The target was the uncharacterized protein MTBMA_c00490 from Methanothermobacter marburgensis.

Target sequence: MEVFDMKSFLGDEVIVRQSSGYSCGPAALATVLRNLGVHCSEAELAELAGTDESGTTMYGLILAATSKGVSARGVRMEISDLRRNHIAFVRYGDTAHYTVVLSVDDRNITLADPAMGRIRIRRDIFSKIFTGNVLVVEREED

Starting antibody Fv, numbered sequentially along each chain: VH: QVQLQESGPGLVKPSQTLSLTCSFSGFSLSTSAYSVGWIRQPSGKGLEWLAHIYWDDDKKYNPSLKSRLTISKDTSKNQVSLKITSVTAADTAVYFCARTKFMINLFDSWGQGTLVTVSS VL: DIQMTQSTSSLSASVGDRVTITCRASQSIDFFLNWYQQKPGKAVKLLIYWADVLESGVPSRFSGSGSGTDYTLTISSLQQEDFATYFCQQSLSSPWTFGQGTKLEIK

Predicted complex (target, then binder):
């Protein structure tokens, strides 16, 4: 199985794709918010998060999520802690990227990736780029 | 099947503009999944990255050559083009185009290359 | 710019030998080091990426190691088809730079 299998788009999730090279954070957040029943555009979230050509901070994403009425927090995790709808922060060289976890099994992680769409990556390869930083977004209870 | 094929003029006179085209299949630049770059190799020498273009039309150039390079794409034709102005004998090389994915800048599929000779 | 140096430009070996090819970066590139194989007149082939991850379809006799500034490509039992030139490349930051190459000649 290839690390970068771009043809594994089988699934029923709506994935918000990034509209620019620096909008992966807002796109990832839009995907998770849709899964929580909160509909907003990548563009709205980019404005709320303070997204610019250098990207989006996790604090900016927390502020954007909070202004849409959900709770959000940054948490450090191991890969075994990752769950559906966690937004993982990854770093590849000079490139920082946000990606949405769909599932984790013994060997693989399935992602709703703002850049690549639905992809599956081996855990040992993901561990090379995973920073351990995760944005957790939850609906607030009344 | 991912395939890339370079085409170029073969022979160019000094001071002229070198134009290259990369035609590819098996992937597209219509979404954020892929990008294409140009690498060259003078005879018997190493590889030199020249330029790169992303799906959103963002471009990166090797700083040592930036003033002479122009990269562009035609997404509907699955083509990427490179122009090098004011060529000299130092620009004689085999020119490759290559794909990267996930914006990670490792070249996972290459064309077979096209030789360009700059000769007076 | 990050300069990549392959101190050995040419190496001779026999089929069955264990071969190592080295690559040094002018500054730490963490693990963002890739290895490529080039045979005369052919497209370049990605072998190893991120120091030690074997590309799909590449024979298991190829392996990579290293971190920081020093990296190696190892062929555990050289085969006749491994006659080629091998390049390292850093993918940490642009410009994406390559080593000069190490030509492996089969005796």
């Amino acid at each position: 199985m290839e690390v970068f299998d771009m043809k594994s788009f089988l699934g029923d999730e709506v994935i918000v794709r990034q509209s620019s090279g620096y909008s992966c954070g807002p796109a990832a957040l839009a995907t998770v918010l849709r899964n929580l029943g909160v509909h907003c555009s990548e563009a709205e979230l980019a404005e709320l998060a303070g997204t610019d050509e250098s990207g989006t901070t996790m604090y900016g994403l927390i502020l954007a999520a909070t202004s849409k009425g959900v709770s959000a927090r940054g948490v450090r995790m191991e890969i075994s802690d990752l769950r559906r709808n966690h937004i993982a922060f990854v770093r590849y060289g000079d490139t920082a990227h946000y990606t949405v976890v769909l599932s984790v099994d013994d060997r693989n992680i399935t992602l709703a990736d703002p850049a690549m769409g639905r992809i599956r990556i081996r855990r040992d390869i993901f561990s090379k780029i995973f920073t351990g930083n995760v944005l957790v977004v939850e609906r607030e209870e009344d | 099947q991912v395939q890339l094929q370079e085409s170029g003029p073969g022979l160019v006179k000094p001071s002229q503009t070198l134009s290259l085209t990369c035609s590819f299949s098996g992937f597209s630049l219509s979404t954020s999944a892929y990008s294409v770059g140009w690498i060259r190799q003078p005879s018997g020498k190493g590889l030199e990255w020249l330029a790169h273009i992303y799906w959103d039309d963002d471009k990166k150039y090797n700083p040592s050559l930036k003033s002479r390079l122009t990269i562009s794409k035609d997404t509907s034709k699955n083509q990427v083009s490179l122009k090098i102005t004011s060529v000299t004998a130092a620009d004689t090389a085999v020119y490759f185009c290559a794909r990267t994915k996930f914006m990670i800048n490792l070249f996972d599929s290459w064309g077979q290359g096209t030789l360009v000779t700059v000769s007076s | 710019d990050i300069q990549m140096t392959q101190s050995t430009s040419s190496l001779s070996a026999s089929v069955g030998d264990r071969v190592t090819i080295t690559c040094r970066a002018s500054q730490s590139i963490d693990f963002f080091l890739n290895w490529y194989q080039q045979k005369p007149g052919k497209a370049v082939k990605l072998l190893i990426y991120w120091a030690d991850v074997l590309e799909s379809g590449v024979p298991s006799r190829f392996s990579g190691s290293g971190s920081g500034t020093d990296y190696t490509l190892t062929i555990s039992s050289l085969q006749q088809e491994d006659f080629a030139t091998y390049f390292c490349q850093q993918s940490l930051s642009s410009p994406w730079t390559f080593g000069q190459g190490t030509k492996l000649e089969i005796k």

All structures, and all gains, losses and ties in binding, were computed rather than measured.

Trial 1 compared VH phenylalanine 102 to histidine with the starting design, and predicted binding was a tie. In CDR-H3, the phenylalanine had only grazed target Met116, whereas the histidine rested against target Ala115. VH Arg99 gained a salt bridge to target Glu2 while VL Trp50 lost target Tyr92, so gains and losses may have cancelled.

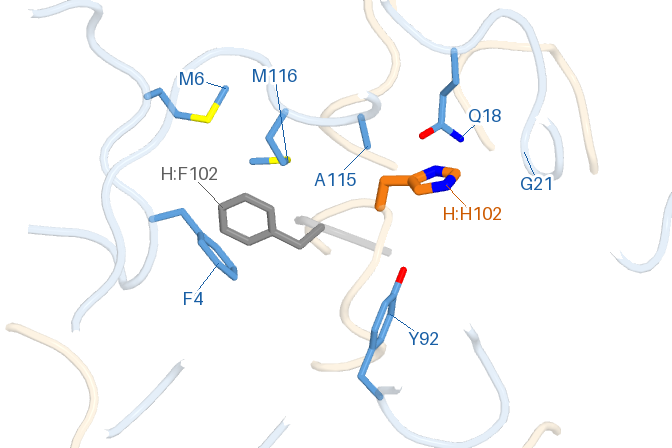
VH phenylalanine 102 (gray) to histidine (orange), with target residues including Tyr92, Ala115 and Met116 in blue. Dashes in these pictures mark polar contacts in a single prediction; the text follows the consensus of the predictions, so the two can differ.

In trial 2, VH lysine 101 to leucine was predicted to favor binding. This CDR-H3 lysine had contacted target Phe4, and the leucine reached target Val3 and Met116 as well. Neighboring VH Phe102 also settled against target Gln18, Tyr92 and His97. The nonpolar patch around Phe4 probably suited a hydrophobic side chain better than a charged one. The variant became the parent sequence.

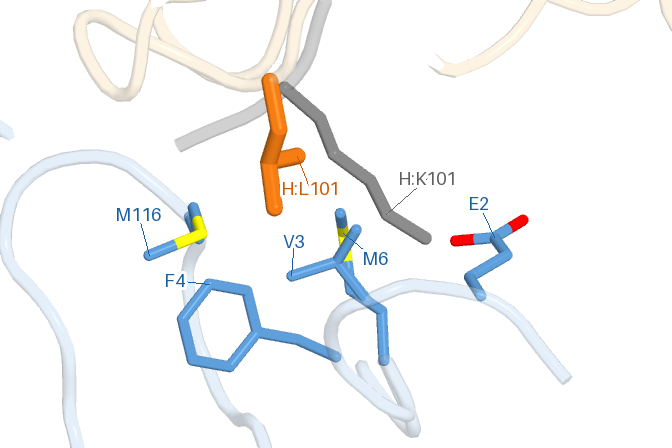
VH lysine 101 to leucine, with target Val3, Phe4 and Met116.

Trial 3, VL serine 93 to histidine, showed a decline in predicted affinity from the parent sequence. In CDR-L3, a marginal contact with target Asp94 became a hydrogen bond. However, VH Trp55, Leu101 and Phe102 lost target Ser20, Met116 and Gln18, respectively, which may have outweighed the new bond and other gains in CDR-H3.

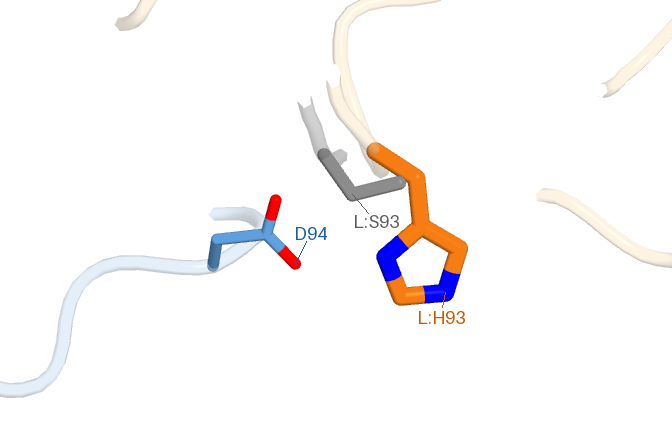
VL serine 93 to histidine, with target Asp94.

Trial 4 changed VH alanine 33 to valine, and predicted affinity stayed about the same. The CDR-H1 alanine had shared a main-chain hydrogen bond with target Ala115, while the valine instead lay against target Ala115 and Met116. VH Ser32 lost its hold on Ala115, suggesting an even trade of hydrogen bonding for nonpolar contact.

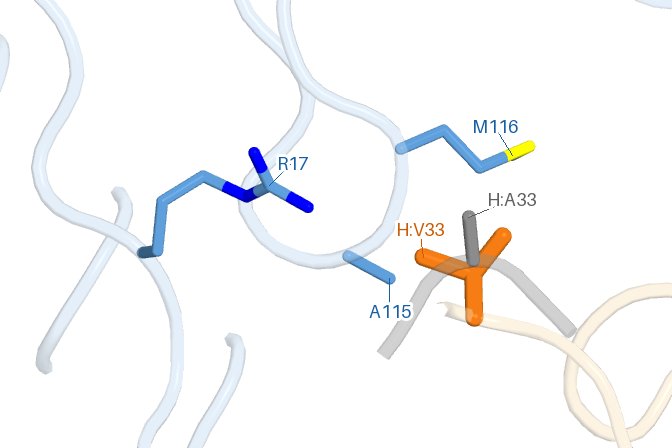
VH alanine 33 to valine, with target Arg17, Ala115 and Met116.

In trial 5, VH threonine 31 to tyrosine and VH tyrosine 34 to arginine were together expected to weaken the complex. Neither new CDR-H1 side chain engaged well: Tyr31 lost the threonine's faint contact with target Arg17, and position 34 brushed target Met116 instead of Met6. VH Leu101 also lost target Phe4 and Met116. The cost could not be assigned to either edit.

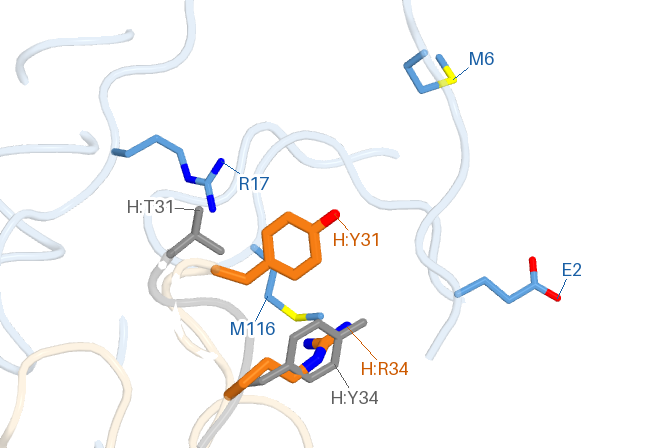
VH threonine 31 to tyrosine and tyrosine 34 to arginine, with target Met6, Arg17 and Met116.

Trial 6 set VL aspartate 52 to glutamine against the parent sequence, and the computed outcome was strongly negative for binding. The CDR-L2 aspartate had formed a salt bridge with Lys128 on a target helix. With the neutral amide, the antibody could not be placed reliably on the target, suggesting that the charge pair anchored it.

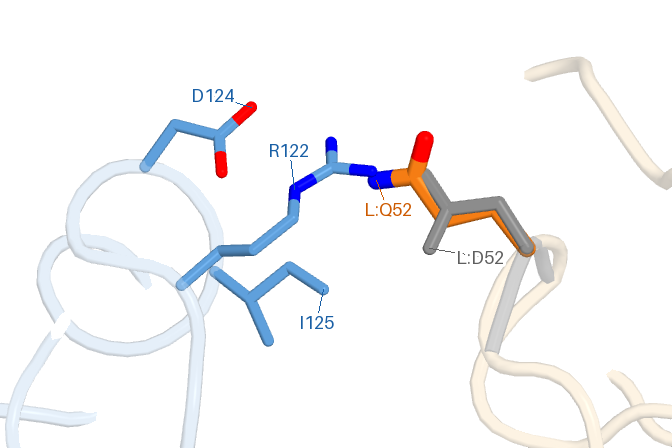
VL aspartate 52 to glutamine, with the old binder laid onto the new pose near target Arg122, Asp124 and Ile125.

Trial 7, VL glutamate 55 to glutamine, tied with the parent sequence in predicted binding. The glutamate had skimmed target Met1 and Glu2, and the glutamine skimmed only Met1. Unlike VL Asp52, this CDR-L2 acid had no salt bridge, which probably explained why its charge was dispensable.

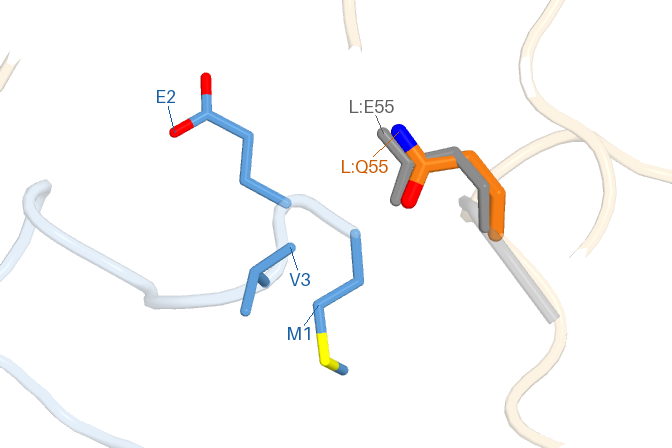
VL glutamate 55 to glutamine, with target Met1, Glu2 and Val3.

Applied together in trial 8, VH tryptophan 55 to phenylalanine and VH phenylalanine 102 to histidine favored predicted binding. In CDR-H2, the smaller ring covered both Ser19 and Ser20 of a target loop, where the tryptophan had met only Ser20. VH His102 kept target Ala115 but gave up Gln18, Tyr92 and His97. The histidine's earlier neutrality pointed tentatively to position 55, although the background had since changed. Both edits entered the parent sequence.

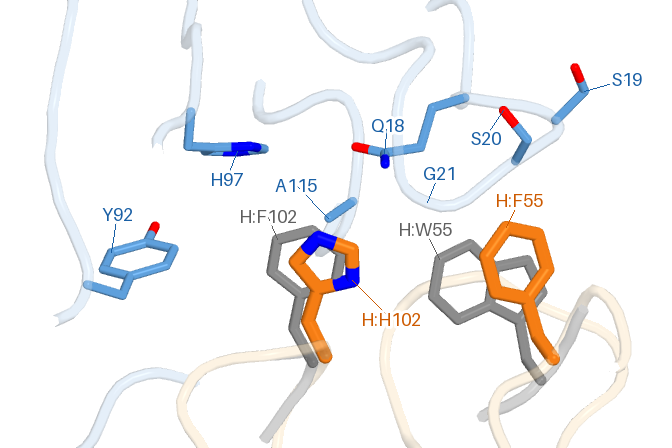
VH tryptophan 55 to phenylalanine and phenylalanine 102 to histidine, with target Ser19, Ser20, Tyr92 and Ala115.

Trial 9, VH leucine 101 to methionine, showed no real departure from the parent sequence in predicted affinity. In this background the leucine contacted target Val3, whereas the methionine reached target Phe4, Met6 and Met116. The patch appeared to accept either hydrophobic side chain without rewarding the longer reach, and leucine was retained.

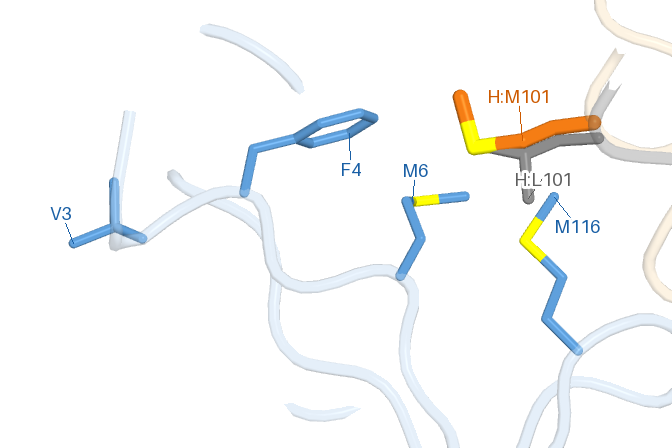
VH leucine 101 to methionine, with target Val3, Phe4, Met6 and Met116.

Trial 10 combined VH phenylalanine 55 to serine with VL tyrosine 49 to isoleucine, and predicted affinity fell sharply. The serine lost the ring's contacts with target Ser19 and Ser20, while VL framework position 49 still touched target Met1. The antibody shifted, and VH Ser32 and Ala33 lost their hydrogen bonds to target Ala115. Removal of the CDR-H2 ring was a plausible cause but was not isolated.

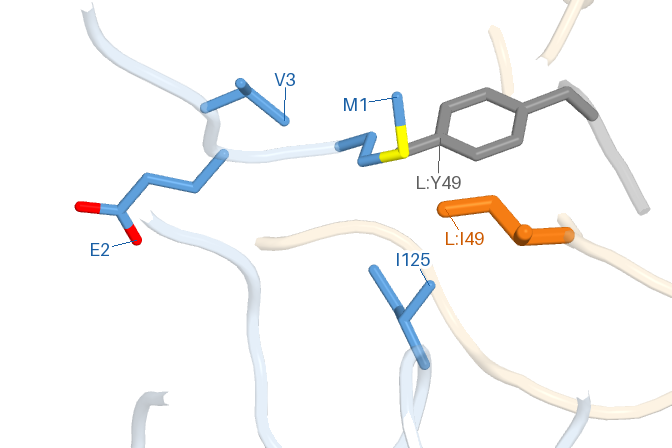
VL tyrosine 49 to isoleucine, with target Met1, Glu2, Val3 and Ile125.

In trial 11, VL leucine 92 to tyrosine was expected to leave the complex about as strong as before. Both CDR-L3 residues lay against target Gly93 and shared a backbone hydrogen bond with target Asp94, although only leucine also nestled against Asp94. A bond between backbones needs no particular side chain, which may have explained the tolerance.

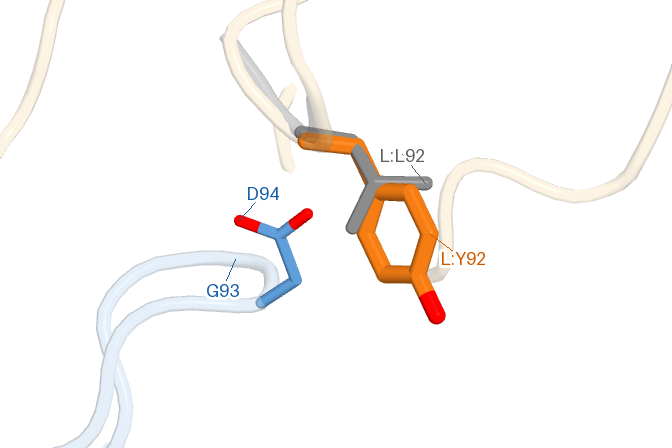
VL leucine 92 to tyrosine, with target Gly93 and Asp94.

Trial 12 paired VL phenylalanine 32 to glutamine with VL serine 56 to lysine, and the computed outcome was slightly negative for binding. In CDR-L1, the glutamine kept target Gly93 but lost Tyr92, which also parted from VL Trp50. In CDR-L2, the serine had grazed target Glu2 and the lysine found no lasting partner. Reduced aromatic contact may have contributed, but the edits were not separated.

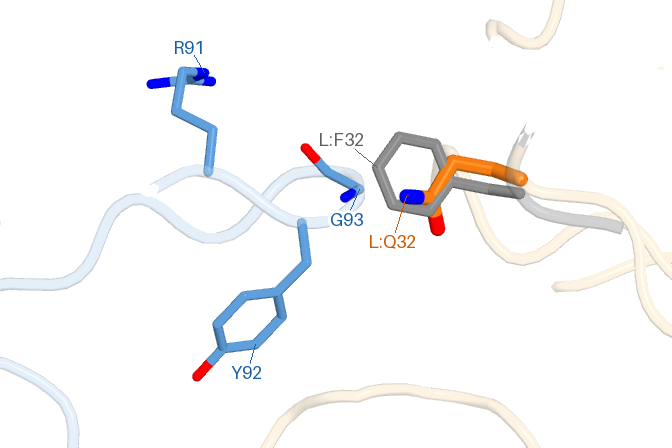
VL phenylalanine 32 to glutamine, with target Arg91, Tyr92 and Gly93.

Trial 13 tested VH histidine 102 to tyrosine with VL phenylalanine 31 to aspartate, and the predicted advantage went to the parent sequence. The tyrosine kept target Ala115, reached Tyr92 and hydrogen-bonded to Gln18 and His97. In CDR-L1, the phenylalanine had leaned on target Lys128, but the aspartate made no stable contact despite its complementary charge. Either edit could have been responsible.

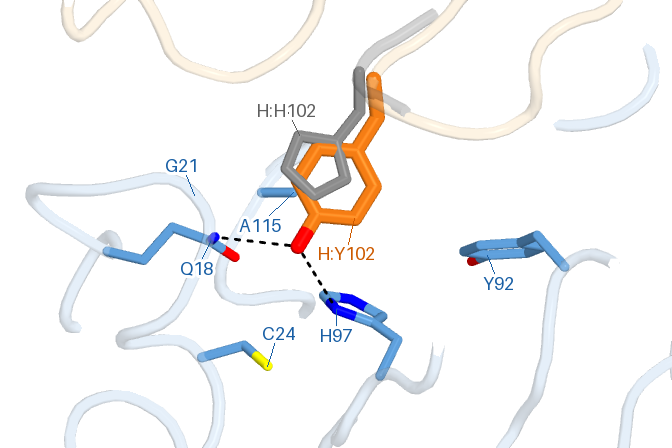
VH histidine 102 to tyrosine, with target Gln18, Tyr92, His97 and Ala115.

Applied to the parent sequence in trial 14, VH histidine 102 to glycine disfavored predicted binding. The contact with target Ala115 disappeared, as did the hydrogen bond from VH Ser32 to that residue's backbone. Glycine probably left space unfilled and may have made CDR-H3 more flexible.

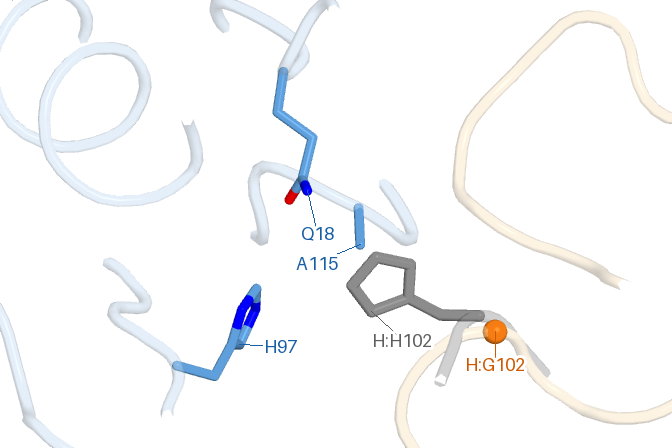
VH histidine 102 to glycine, with target Gln18, His97 and Ala115.

Trial 15, VH serine 32 to alanine, gave a slight improvement in predicted affinity. This CDR-H1 position gave up hydrogen bonds to the backbone of target Pro114 and Ala115, but stayed against Ala115 and added target Gln18. VH His102 gained a hydrogen bond to target Tyr92 and contact with His97. Burying a hydroxyl carries a desolvation cost that the serine's bonds may not have repaid. The edit joined the parent sequence.

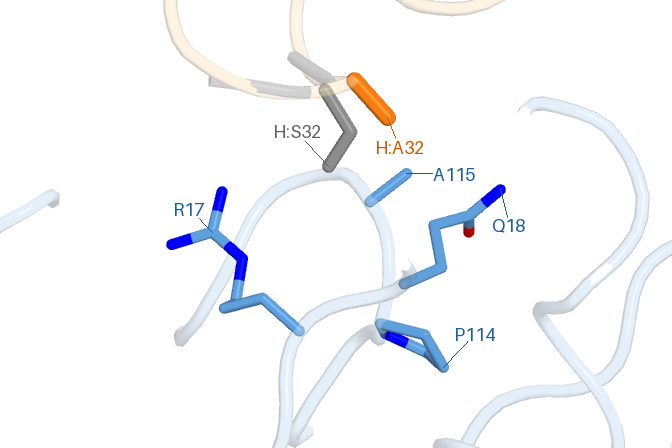
VH serine 32 to alanine, with target Gln18, Pro114 and Ala115.

Trial 16 combined VH histidine 102 to phenylalanine with VH isoleucine 104 to glycine, and predicted affinity held level. The phenylalanine kept target His97 and Ala115, with a backbone hydrogen bond to target Tyr92. The glycine retained little of the isoleucine's contact with Tyr92, but VH Met103 moved onto target Met1, Tyr92 and Met116, possibly compensating. Neither edit was kept.

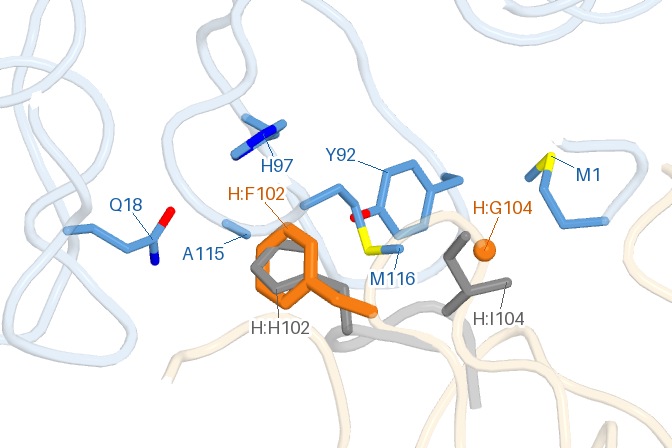
VH histidine 102 to phenylalanine and isoleucine 104 to glycine, with target Met1, Tyr92, His97 and Ala115.

In trial 17, VH phenylalanine 55 to tryptophan was expected to weaken the complex. The larger ring met target Ser20 and Gly21 instead of Ser19 and Ser20, and adjacent VH Asp56 lost its contact with Ser20. This reversal isolated position 55, supporting the inference that a single ring fitted the target loop better.

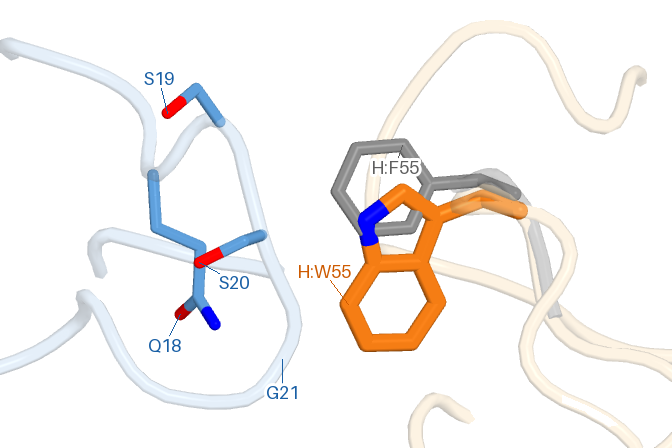
VH phenylalanine 55 to tryptophan, with target Ser19, Ser20 and Gly21.

For trial 18, VL phenylalanine 31 to tyrosine, the computed outcome was slightly negative for binding. The tyrosine stayed against target Lys128 and added a hydrogen bond to its backbone, so the local contacts did not explain the decline. Farther away, VH His102 lost its hydrogen bond to target Tyr92.

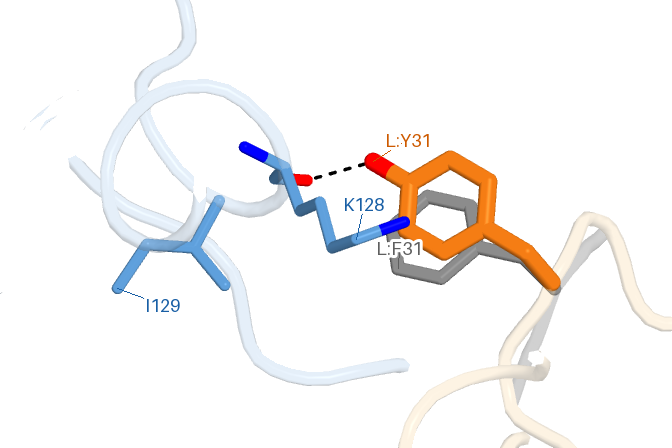
VL phenylalanine 31 to tyrosine, with target Lys128 and Ile129.

Trial 19 changed VH histidine 102 to leucine, and the parent sequence held the advantage in predicted binding. The leucine touched target Tyr92, Ala115 and Met116 but lost His97 and the hydrogen bond to Tyr92. VH Ala33 also lost its backbone bond to target Ala115. Since phenylalanine had matched histidine, the missing feature was more likely a flat ring than polarity.

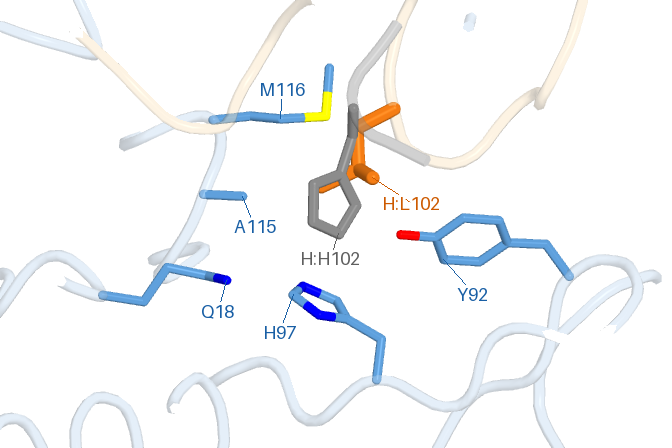
VH histidine 102 to leucine, with target Tyr92, His97, Ala115 and Met116.

The best design came from trial 15 and carried four edits, all in VH: serine 32 to alanine, tryptophan 55 to phenylalanine, lysine 101 to leucine and phenylalanine 102 to histidine. Its predicted binding was far better than that of the starting design, and its interface was modelled with confidence.

Final sequence: VH: QVQLQESGPGLVKPSQTLSLTCSFSGFSLSTAAYSVGWIRQPSGKGLEWLAHIYFDDDKKYNPSLKSRLTISKDTSKNQVSLKITSVTAADTAVYFCARTLHMINLFDSWGQGTLVTVSS VL: DIQMTQSTSSLSASVGDRVTITCRASQSIDFFLNWYQQKPGKAVKLLIYWADVLESGVPSRFSGSGSGTDYTLTISSLQQEDFATYFCQQSLSSPWTFGQGTKLEIK

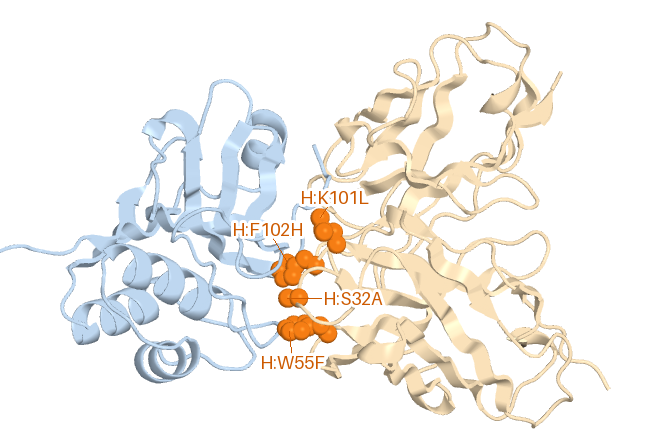
The final complex, with the target in pale blue, the antibody in pale orange and side chains that differ from the start as orange spheres.

Overall, the predictions favored aspartate at VL 52, paired with target Lys128, with hydrophobic VL Phe31, Trp50 and Val53 against the same helix. They favored phenylalanine at VH 55 over target Ser19 and Ser20, leucine or methionine at VH 101 near target Met116, and histidine or phenylalanine at VH 102 among target Tyr92, His97 and Ala115. Alanine was slightly preferred at VH 32. VL Phe32 lay against target Tyr92, and backbone hydrogen bonds joined VH Ala33 to target Ala115 and VL Leu92 to target Asp94.

The predictions argued strongly against neutralizing VL Asp52, and against combining serine at VH 55 with isoleucine at VL 49. They also disfavored tryptophan at VH 55, lysine at VH 101, and glycine or leucine at VH 102. Extra hydrogen bonds from VL His93 or Tyr31 brought no predicted benefit, so the favored binder kept its salt bridge and otherwise relied on well-fitted rings and nonpolar side chains.